A tryptophan on a helix, in the company of several phenylalanines, gave this site on the Immunity protein 63 domain-containing protein of Monoglobus pectinilyticus its character. The site also took in a stretch of β-sheet and loops rich in acidic residues.

The target sequence was: MMPVINDYEKKLILKNTEFLFKKGFIIIDEDSYCLIYSNGKVKFSIFYERYEEASDISVKFIKENESFSVGWISRIMDKNKQVNYKQKMENIFYLLKFIEQNYNSVTNIHVCKRVMGEVEKLFRDDKF

The starting design was a minibinder of 63 residues: MSEILEMLLALAKTSKEKGEPVRFWLEGGSQAMYKLENDDRPRPLSPERQIEIWEEYKKRRRR

Here is the predicted structure of the unmutated complex.
Amino acid sequence: MMPVINDYEKKLILKNTEFLFKKGFIIIDEDSYCLIYSNGKVKFSIFYERYEEASDISVKFIKENESFSVGWISRIMDKNKQVNYKQKMENIFYLLKFIEQNYNSVTNIHVCKRVMGEVEKLFRDDKF
Amino acid sequence: MSEILEMLLALAKTSKEKGEPVRFWLEGGSQAMYKLENDDRPRPLSPERQIEIWEEYKKRRRR
Repeated sequence: MMPVINDYEKKLILKNTEFLFKKGFIIIDEDSYCLIYSNGKVKFSIFYERYEEASDISVKFIKENESFSVGWISRIMDKNKQVNYKQKMENIFYLLKFIEQNYNSVTNIHVCKRVMGEVEKLFRDDKF
Repeated sequence: MSEILEMLLALAKTSKEKGEPVRFWLEGGSQAMYKLENDDRPRPLSPERQIEIWEEYKKRRRR
């Protein structure tokens, strides 16, 4: 079975996640199609899509058992977002940089919940 | 998130009717995921793709 990311792509992701190691994260799963980092309170899952879907990063709050899309968080919080989400590695690197720059917000469940409230309102009001 | 879930359920029904079944769900309450029936890999449904699907869904529903 072919891996979702090759060794070069994995090496680039490891380089771009060095800030997570400094914050006490370790890799807890690097199986066939995702890389998962955890510090015991929060998990970041890096997902890939080969065909037509852009990649995303999920943040999970372990105690609460709630997960949120960093793609949505960045879309709501970064008004100047300019990334080709269909370029797998470009999107992943954008999201990792966004997490690094906005770490306290992304790892705050109340901020994440507020963002999802904004997302729901956009769907309800048809204002994309 | 009820609007997004409603959209995903309708999309799953349409894909099944076309003979290309796809499973959709919200993992952990808000992370949209999908899985092709013949592929065990769960995959994220990007925000941009969700918006595209939502626009198509609204056109078909006739409000």

All structures and binding effects described here were predicted by computation, and none was measured in an experiment.

In the starting model, the binder's N-terminus and first helix met the target at Met116, Glu120 and Phe123. Its second strand and the following loop crossed the target's sheet, and its second helix lay against target Trp72. Each variant was made from the best design so far, the incumbent, and judged against it.

Mutating binder Tyr34 to Lys was predicted to make recognition of the target deteriorate sharply. The tyrosine, on the second strand, had hydrogen-bonded to target Glu49. A lysine might have been expected to pair with that acid, but the variant could not be placed reliably on the target. Perhaps a flexible, charged chain was a poor substitute for the ring in supporting the strand. The starting design stayed the incumbent.

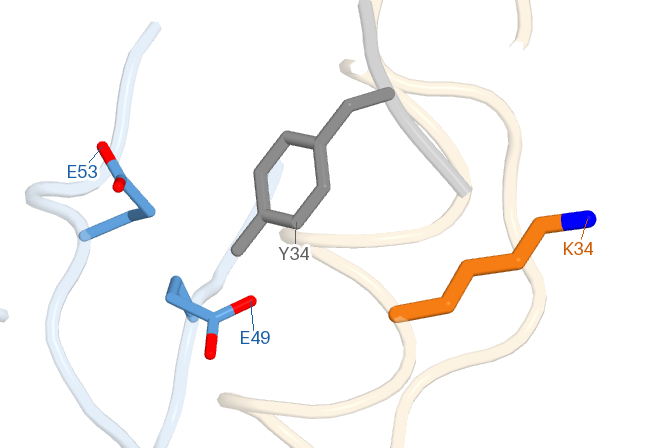
Binder Tyr34 to Lys is laid onto the earlier design's pose, with the old side chain in gray, the new one in orange and target Glu49 and Glu53 in blue. These views use one predicted model apiece and draw its polar contacts as dashes; some don't hold up in repeat predictions, and the text doesn't count them.

The Glu48 to Asp variant, set against the incumbent, was a stronger predicted binder. On the binder's second helix, the glutamate had formed salt bridges with target Arg75 and Lys81 and rested against Tyr85. The shorter aspartate kept only the bridge to Arg75. Elsewhere, binder Arg41 paired with target Glu49 and binder Pro44 reached target Ala54, while hydrogen bonds from binder Tyr34 and Glu52 to target Glu49 and Tyr85, respectively, disappeared. The benefit may have come from a resettling of the whole interface. Asp48 was carried forward.

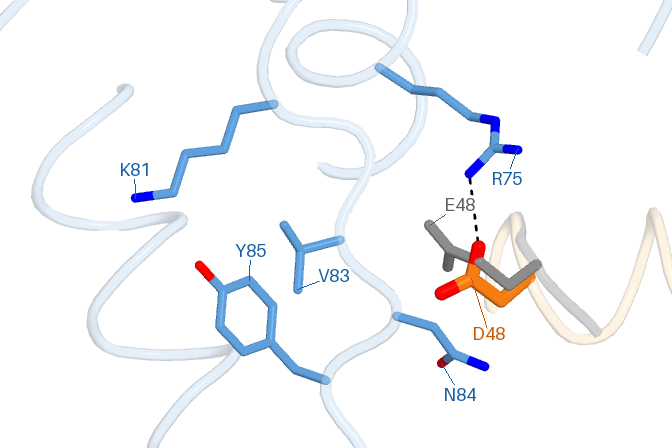
Binder Glu48 to Asp is shown with target Arg75, Lys81 and Tyr85.

With Met33 to Ile engineered into the binder, the target was expected to find it a far looser partner. The methionine had extended from the second strand onto target Phe47, and its replacement left no dependable binding arrangement. Isoleucine is also hydrophobic but branches close to the backbone, so reach and flexibility probably mattered. The mutation was dropped.

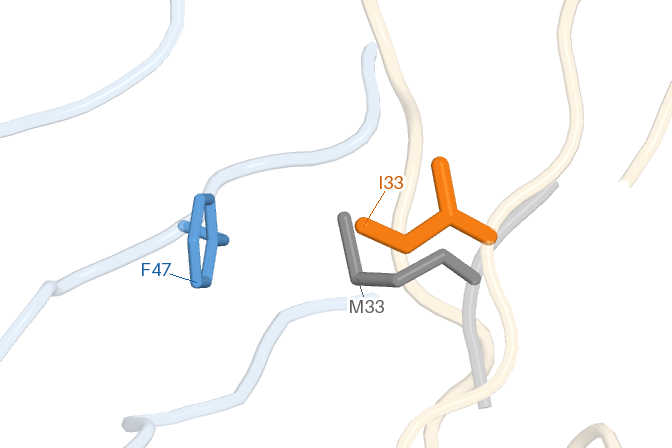
Binder Met33 to Ile is shown beside target Phe47.

Together, Arg41 to Ile and Ser46 to Thr raised predicted binding. Both lay in the binder loop leading to the second helix. Ile41 gave up the salt bridge to target Glu49 but stayed against target Tyr33, an aromatic surface suited to a nonpolar neighbor. Thr46, like the serine, only grazed target Ser55. Meanwhile, binder Arg43 formed a salt bridge with Glu49 and leaned on target Glu52, which also gained a hydrogen bond from binder Tyr34. Neither mutation could be credited alone, and both entered the incumbent.

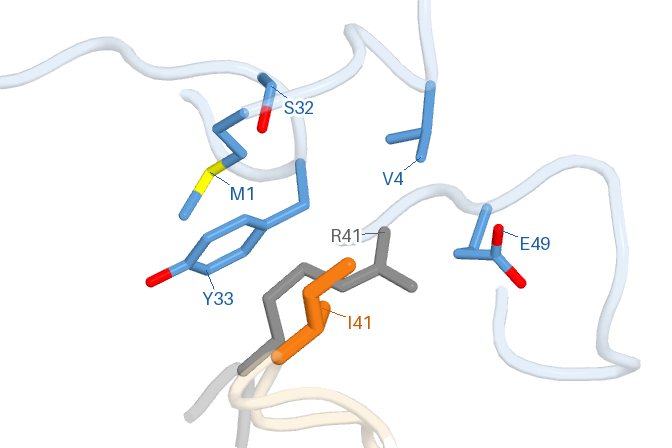
Binder Arg41 to Ile is shown among target Val4, Ser32, Tyr33 and Glu49.

For this binder, Tyr34 to Lys combined with Pro44 to Val severely hindered modelled binding. Tyr34 had been bonded to target Glu52, and the loop proline had nestled against target Phe47, Ala54 and Asp56. No credible complex emerged, and the pair was discarded. Because Lys34 had already been damaging alone, the result said little about the valine.

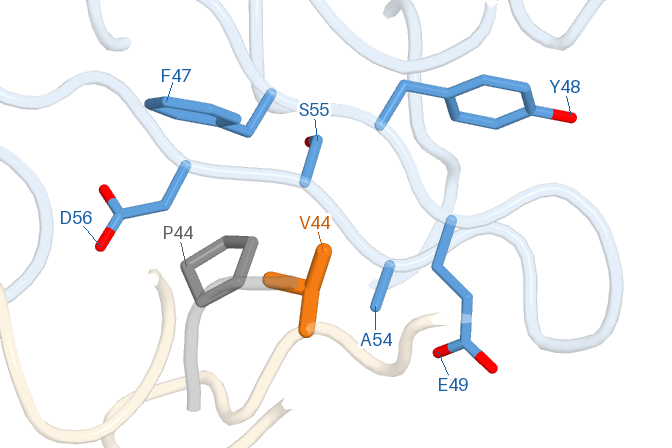
Binder Pro44 to Val is shown with target Phe47, Ala54 and Asp56.

The Ser2 to Lys change seemed to do nothing to predicted binding. Neither residue, close to the binder's N-terminus, held a lasting contact with the target, so the added charge apparently had no partner. The incumbent kept its serine.

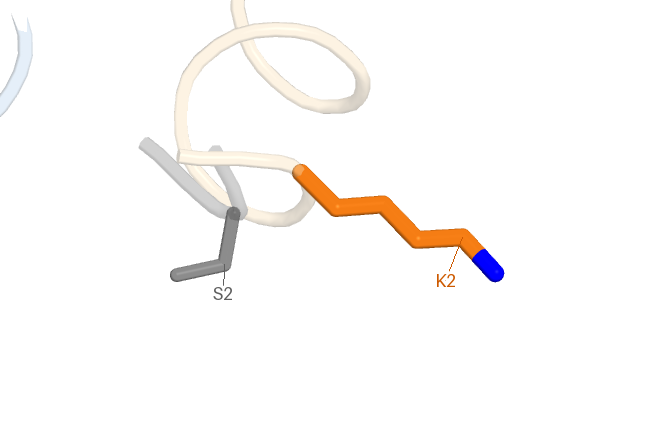
Binder Ser2 to Lys is shown with no target residue near enough to draw.

When binder Arg43 was changed to Phe, predicted recognition deteriorated greatly. This loop arginine had lain along target Glu49, Glu52 and Ala54 and made a salt bridge to Glu49. With phenylalanine, the binder's position became uncertain. A likely reason was that the ring offered bulk without charge or hydrogen-bond donors to an acidic patch. Arg43 remained.

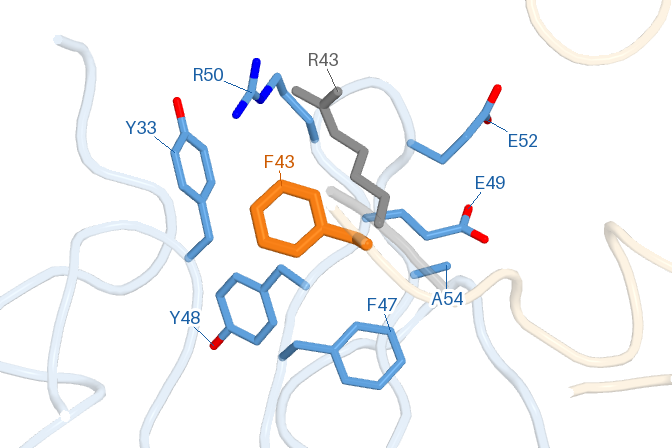
Binder Arg43 to Phe is shown among target Phe47, Glu49, Glu52 and Ala54.

The Pro44 to Ser variant was a far weaker predicted binder than the incumbent. The proline's fit against target Phe47, Ala54 and Asp56 gave way to an unresolved interface. Proline supplies a nonpolar ring and restrains the backbone, and both replacements tried here lacked that restraint, so it may have held the loop in shape. It was retained.

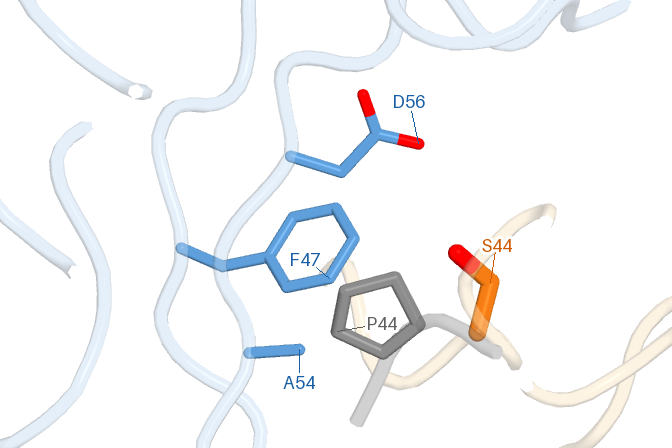
Binder Pro44 to Ser is shown against target Phe47, Ala54 and Asp56.

Engineering in Gln31 to Leu and Arg49 to Lys made the binder a much looser partner in the model. On the second strand, Gln31 had touched target Ser58, Ser67 and Ser69 and hydrogen-bonded to the backbone of Ser69. Leucine, whose side chain cannot form such bonds, held no stable contact with this polar patch. Lys49, on the second helix, gained a salt bridge to target Glu52, and binder Glu27 gained a backbone hydrogen bond to Ser67, but binder Arg43 and Pro44 each lost some packing. Losing the glutamine plausibly contributed, although its effect was not isolated. Neither mutation was kept.

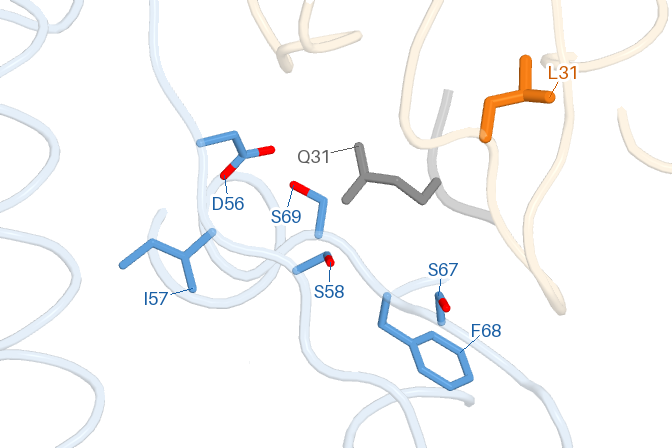
Binder Gln31 to Leu is shown with target Ser58, Ser67 and Ser69.

Met1 to Leu with Glu3 to Arg kept predicted binding about steady. Binder Leu1 preserved a backbone hydrogen bond to target Glu120 and added packing there. On the first helix, Arg3 kept the glutamate's contact with target Arg124 and reached Phe123, while the backbones of binder residues 2 and 3 bonded to Glu120. The extra contacts brought no clear benefit, possibly because arginine set a positive charge beside Arg124. The incumbent stood.

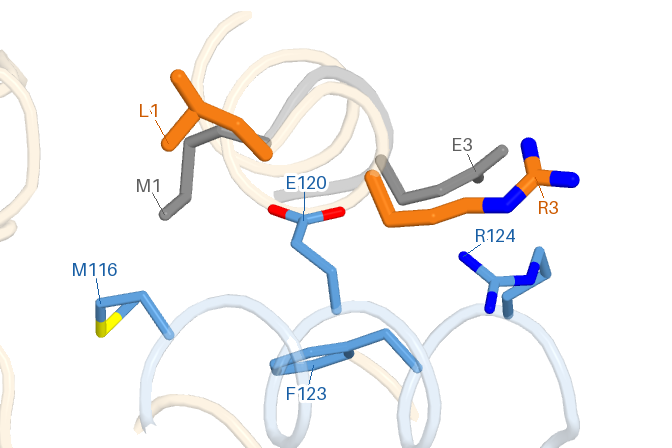
Binder Met1 to Leu and Glu3 to Arg are shown with target Met116, Glu120, Phe123 and Arg124.

For this binder, Ile41 to Leu greatly hindered computed binding. The loop isoleucine had rested on target Tyr33, whereas the leucine variant had no trustworthy placement. The contacts did not explain so large an effect, particularly as arginine had also supported a complex at this position. Ile41 stayed.

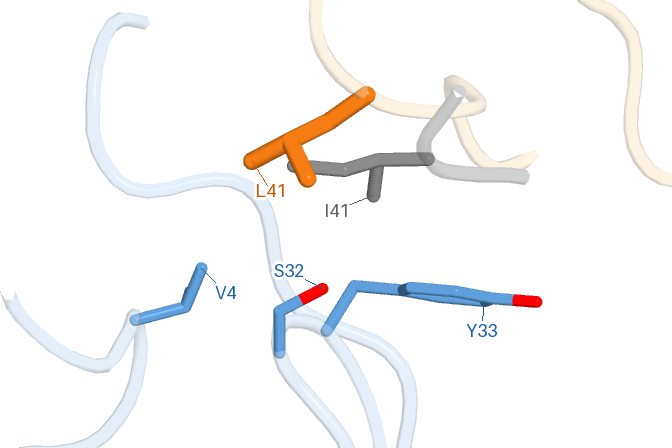
Binder Ile41 to Leu is shown near target Val4, Ser32 and Tyr33.

The Arg49 to Lys change, made alone, seemed to hurt predicted binding. Neither side chain engaged the target consistently from the second helix. Even so, binder Tyr34 lost its hydrogen bond to target Glu52, and binder Arg43 slipped from target Glu52 and Ala54, suggesting an indirect effect. The mutation was rejected. Its penalty was smaller than that of the earlier pair, which implied that Leu31 had done harm of its own.

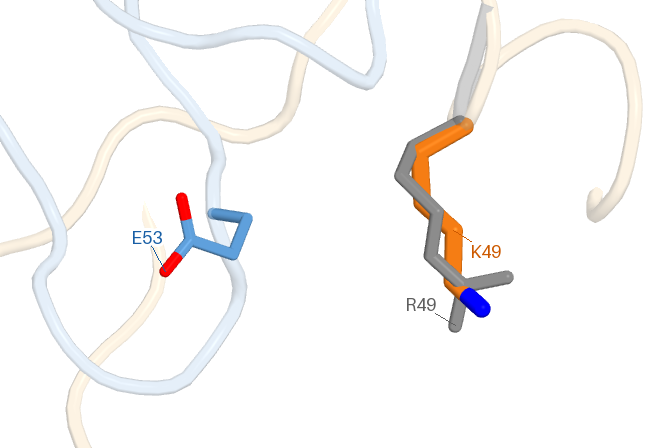
Binder Arg49 to Lys is shown near target Glu53.

Once binder Trp54 was mutated to Asn, modelled recognition fell steeply. From the second helix, the tryptophan had covered target Phe123 and Phe128. The asparagine variant found no convincing seat on the target, presumably because a small polar amide could not replace a broad aromatic surface against those rings. Trp54 was kept.

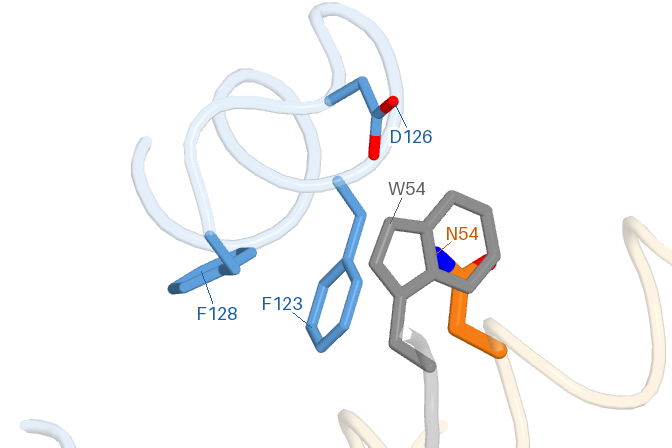
Binder Trp54 to Asn is shown with target Phe123, Asp126 and Phe128.

The Glu3 to Ala variant was computed to be a stronger binder than the incumbent. Where glutamate had touched only target Arg124, alanine also met Phe123 and made a backbone hydrogen bond to Glu120. Arg124 gained a salt bridge from binder Glu6 and a hydrogen bond from the backbone of binder Met1. Binder Trp54 left target Phe128 but bonded to the backbone of Phe123. Arginine at position 3, tried alongside Leu1, had made the same direct contacts without benefit, so alanine's small size or lack of charge may have let the helix settle better. This variant became the incumbent.

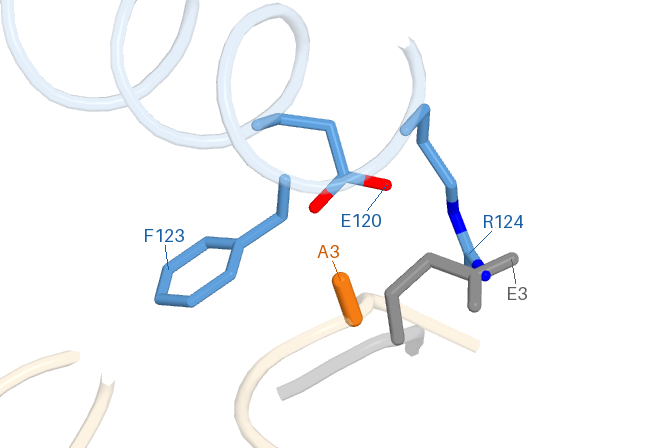
Binder Glu3 to Ala is shown with target Glu120, Phe123 and Arg124.

With Gly28 to Pro built in, the target was predicted to find the binder an essentially unchanged partner. This loop position kept its backbone-to-backbone hydrogen bond with target Ser67. Binder Ser30 and Gln31 traded their side-chain bonds to the target's backbone for main-chain pairing with Ser67, apparently an even exchange. The proline was not adopted.

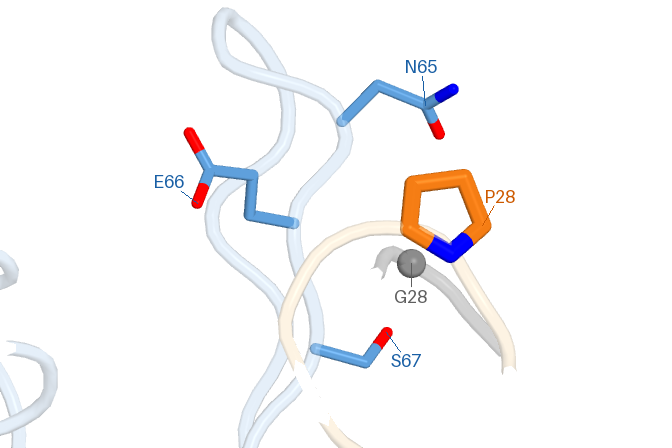
Binder Gly28 to Pro is shown beside target Asn65, Glu66 and Ser67.

In the incumbent carrying Ala3, Ser2 to Lys lowered predicted binding. The serine had only brushed target Glu120 and Arg124. Lysine gained a backbone hydrogen bond to Glu120, but the bonds from binder Met1 to target Arg124 and from binder Trp54 to target Phe123 were lost. Both had arrived with Ala3, which may explain why a previously neutral mutation now carried a cost. Ser2 remained.

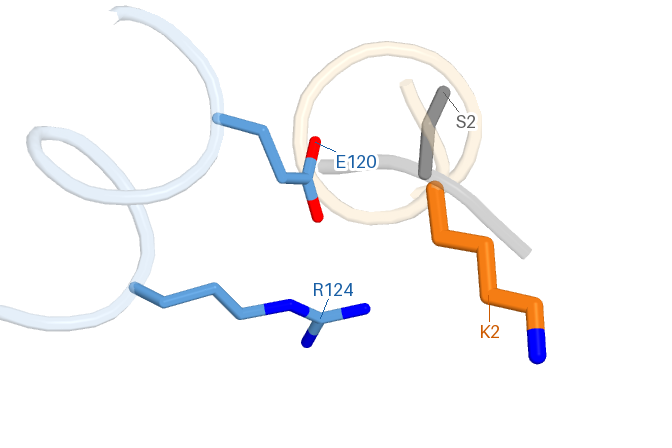
Binder Ser2 to Lys is shown with target Glu120 and Arg124.

Gly28 to Pro paired with Ser30 to Gly hindered binding in the model. On the binder's second strand, Ser30 had bonded to the backbone of target Ser67 and touched target Met116. In the variant, binder residues 28, 30 and 31 all paired with Ser67 through the main chain, and Pro28 and Gln31 reached target Glu66 and Phe68, respectively. However, Gly30 did not reach Met116, Gln31 left target Ser58, and binder Tyr34 and Arg43 lost contacts with target Glu52. Since Pro28 alone had been neutral, glycine was the likely cause, at least in this combination. Both were set aside.

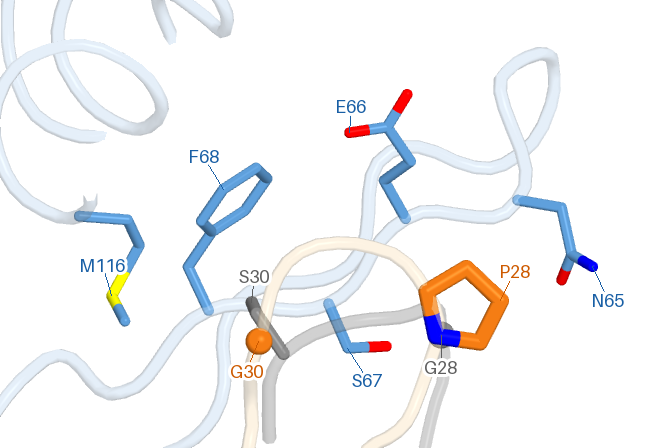
Binder Gly28 to Pro and Ser30 to Gly are shown with target Glu66, Ser67, Phe68 and Met116.

The Thr14 to Val and Asn38 to Gly changes together seemed to leave expected binding where it was. Position 14 lay in the binder's first helix and position 38 in a loop, and neither had a persistent target contact before or after. The incumbent was unchanged.

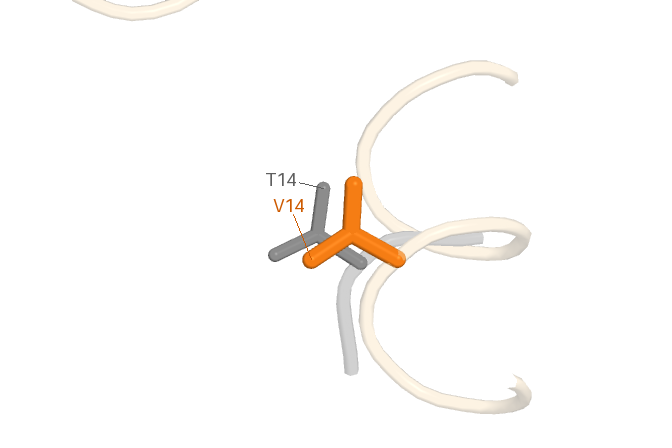
Binder Thr14 to Val is shown with no target residue close enough to include.

When Glu6 to Asp and Met33 to Phe were made together, predicted recognition deteriorated severely. The shorter acid on the binder's first helix lost the salt bridge to target Arg124, while Phe33 still lay against target Phe47. Binder Ala3 came away from target Phe123 and Arg124, and binder Met1 switched its backbone bond from Arg124 to Glu120. New contacts from binder Ser30 to target Ser67 and from binder Leu36 to target Glu52 did not compensate. Either the shortened acid or the bulkier ring could have been responsible, and neither was kept.

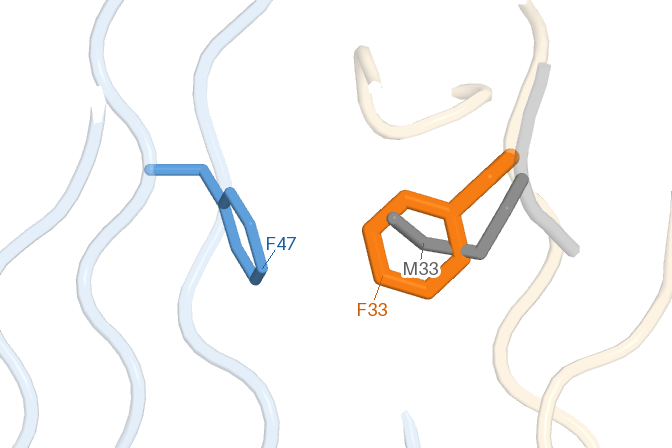
Binder Met33 to Phe is shown beside target Phe47.

The best design overall carried Glu3 to Ala, Arg41 to Ile, Ser46 to Thr and Glu48 to Asp. It was predicted to bind far better than the starting design, and its interface was modelled with confidence.

Its sequence was: MSAILEMLLALAKTSKEKGEPVRFWLEGGSQAMYKLENDDIPRPLTPDRQIEIWEEYKKRRRR

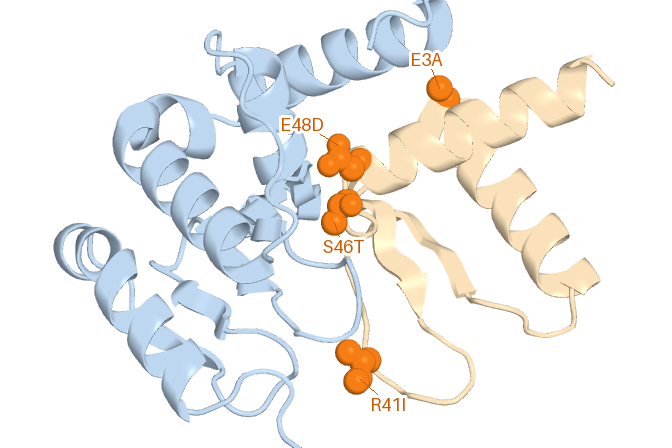
The whole final complex is shown with the target in pale blue, the binder in pale orange and the side chains that differ from the start as orange spheres.

The predictions favored a binder that met the target's aromatic residues with closely fitted nonpolar side chains: Met33 and Pro44 on target Phe47, Ile41 on target Tyr33, and Trp54 on target Phe123. Binder Pro47, Gln50 and Ile51 covered target Trp72, although they were never varied. The polar surfaces were best served by Arg43 and Tyr34 at the target's acidic Glu49 and Glu52, by Ser30 and Gln31 along its serine-rich strand, and by the short acid Asp48 at its Arg75. In the binder's first helix, the preferred arrangement was a small, neutral residue at position 3, with Glu6 reaching target Arg124.

The predictions argued against lysine at binder position 34, small polar residues at 44 or 54, hydrophobic replacements at 31 or 43, and glycine at 30 alongside Pro28. They also warned against trusting conservative swaps, since Met33 to Ile, Ile41 to Leu and Arg49 to Lys all reduced modelled binding.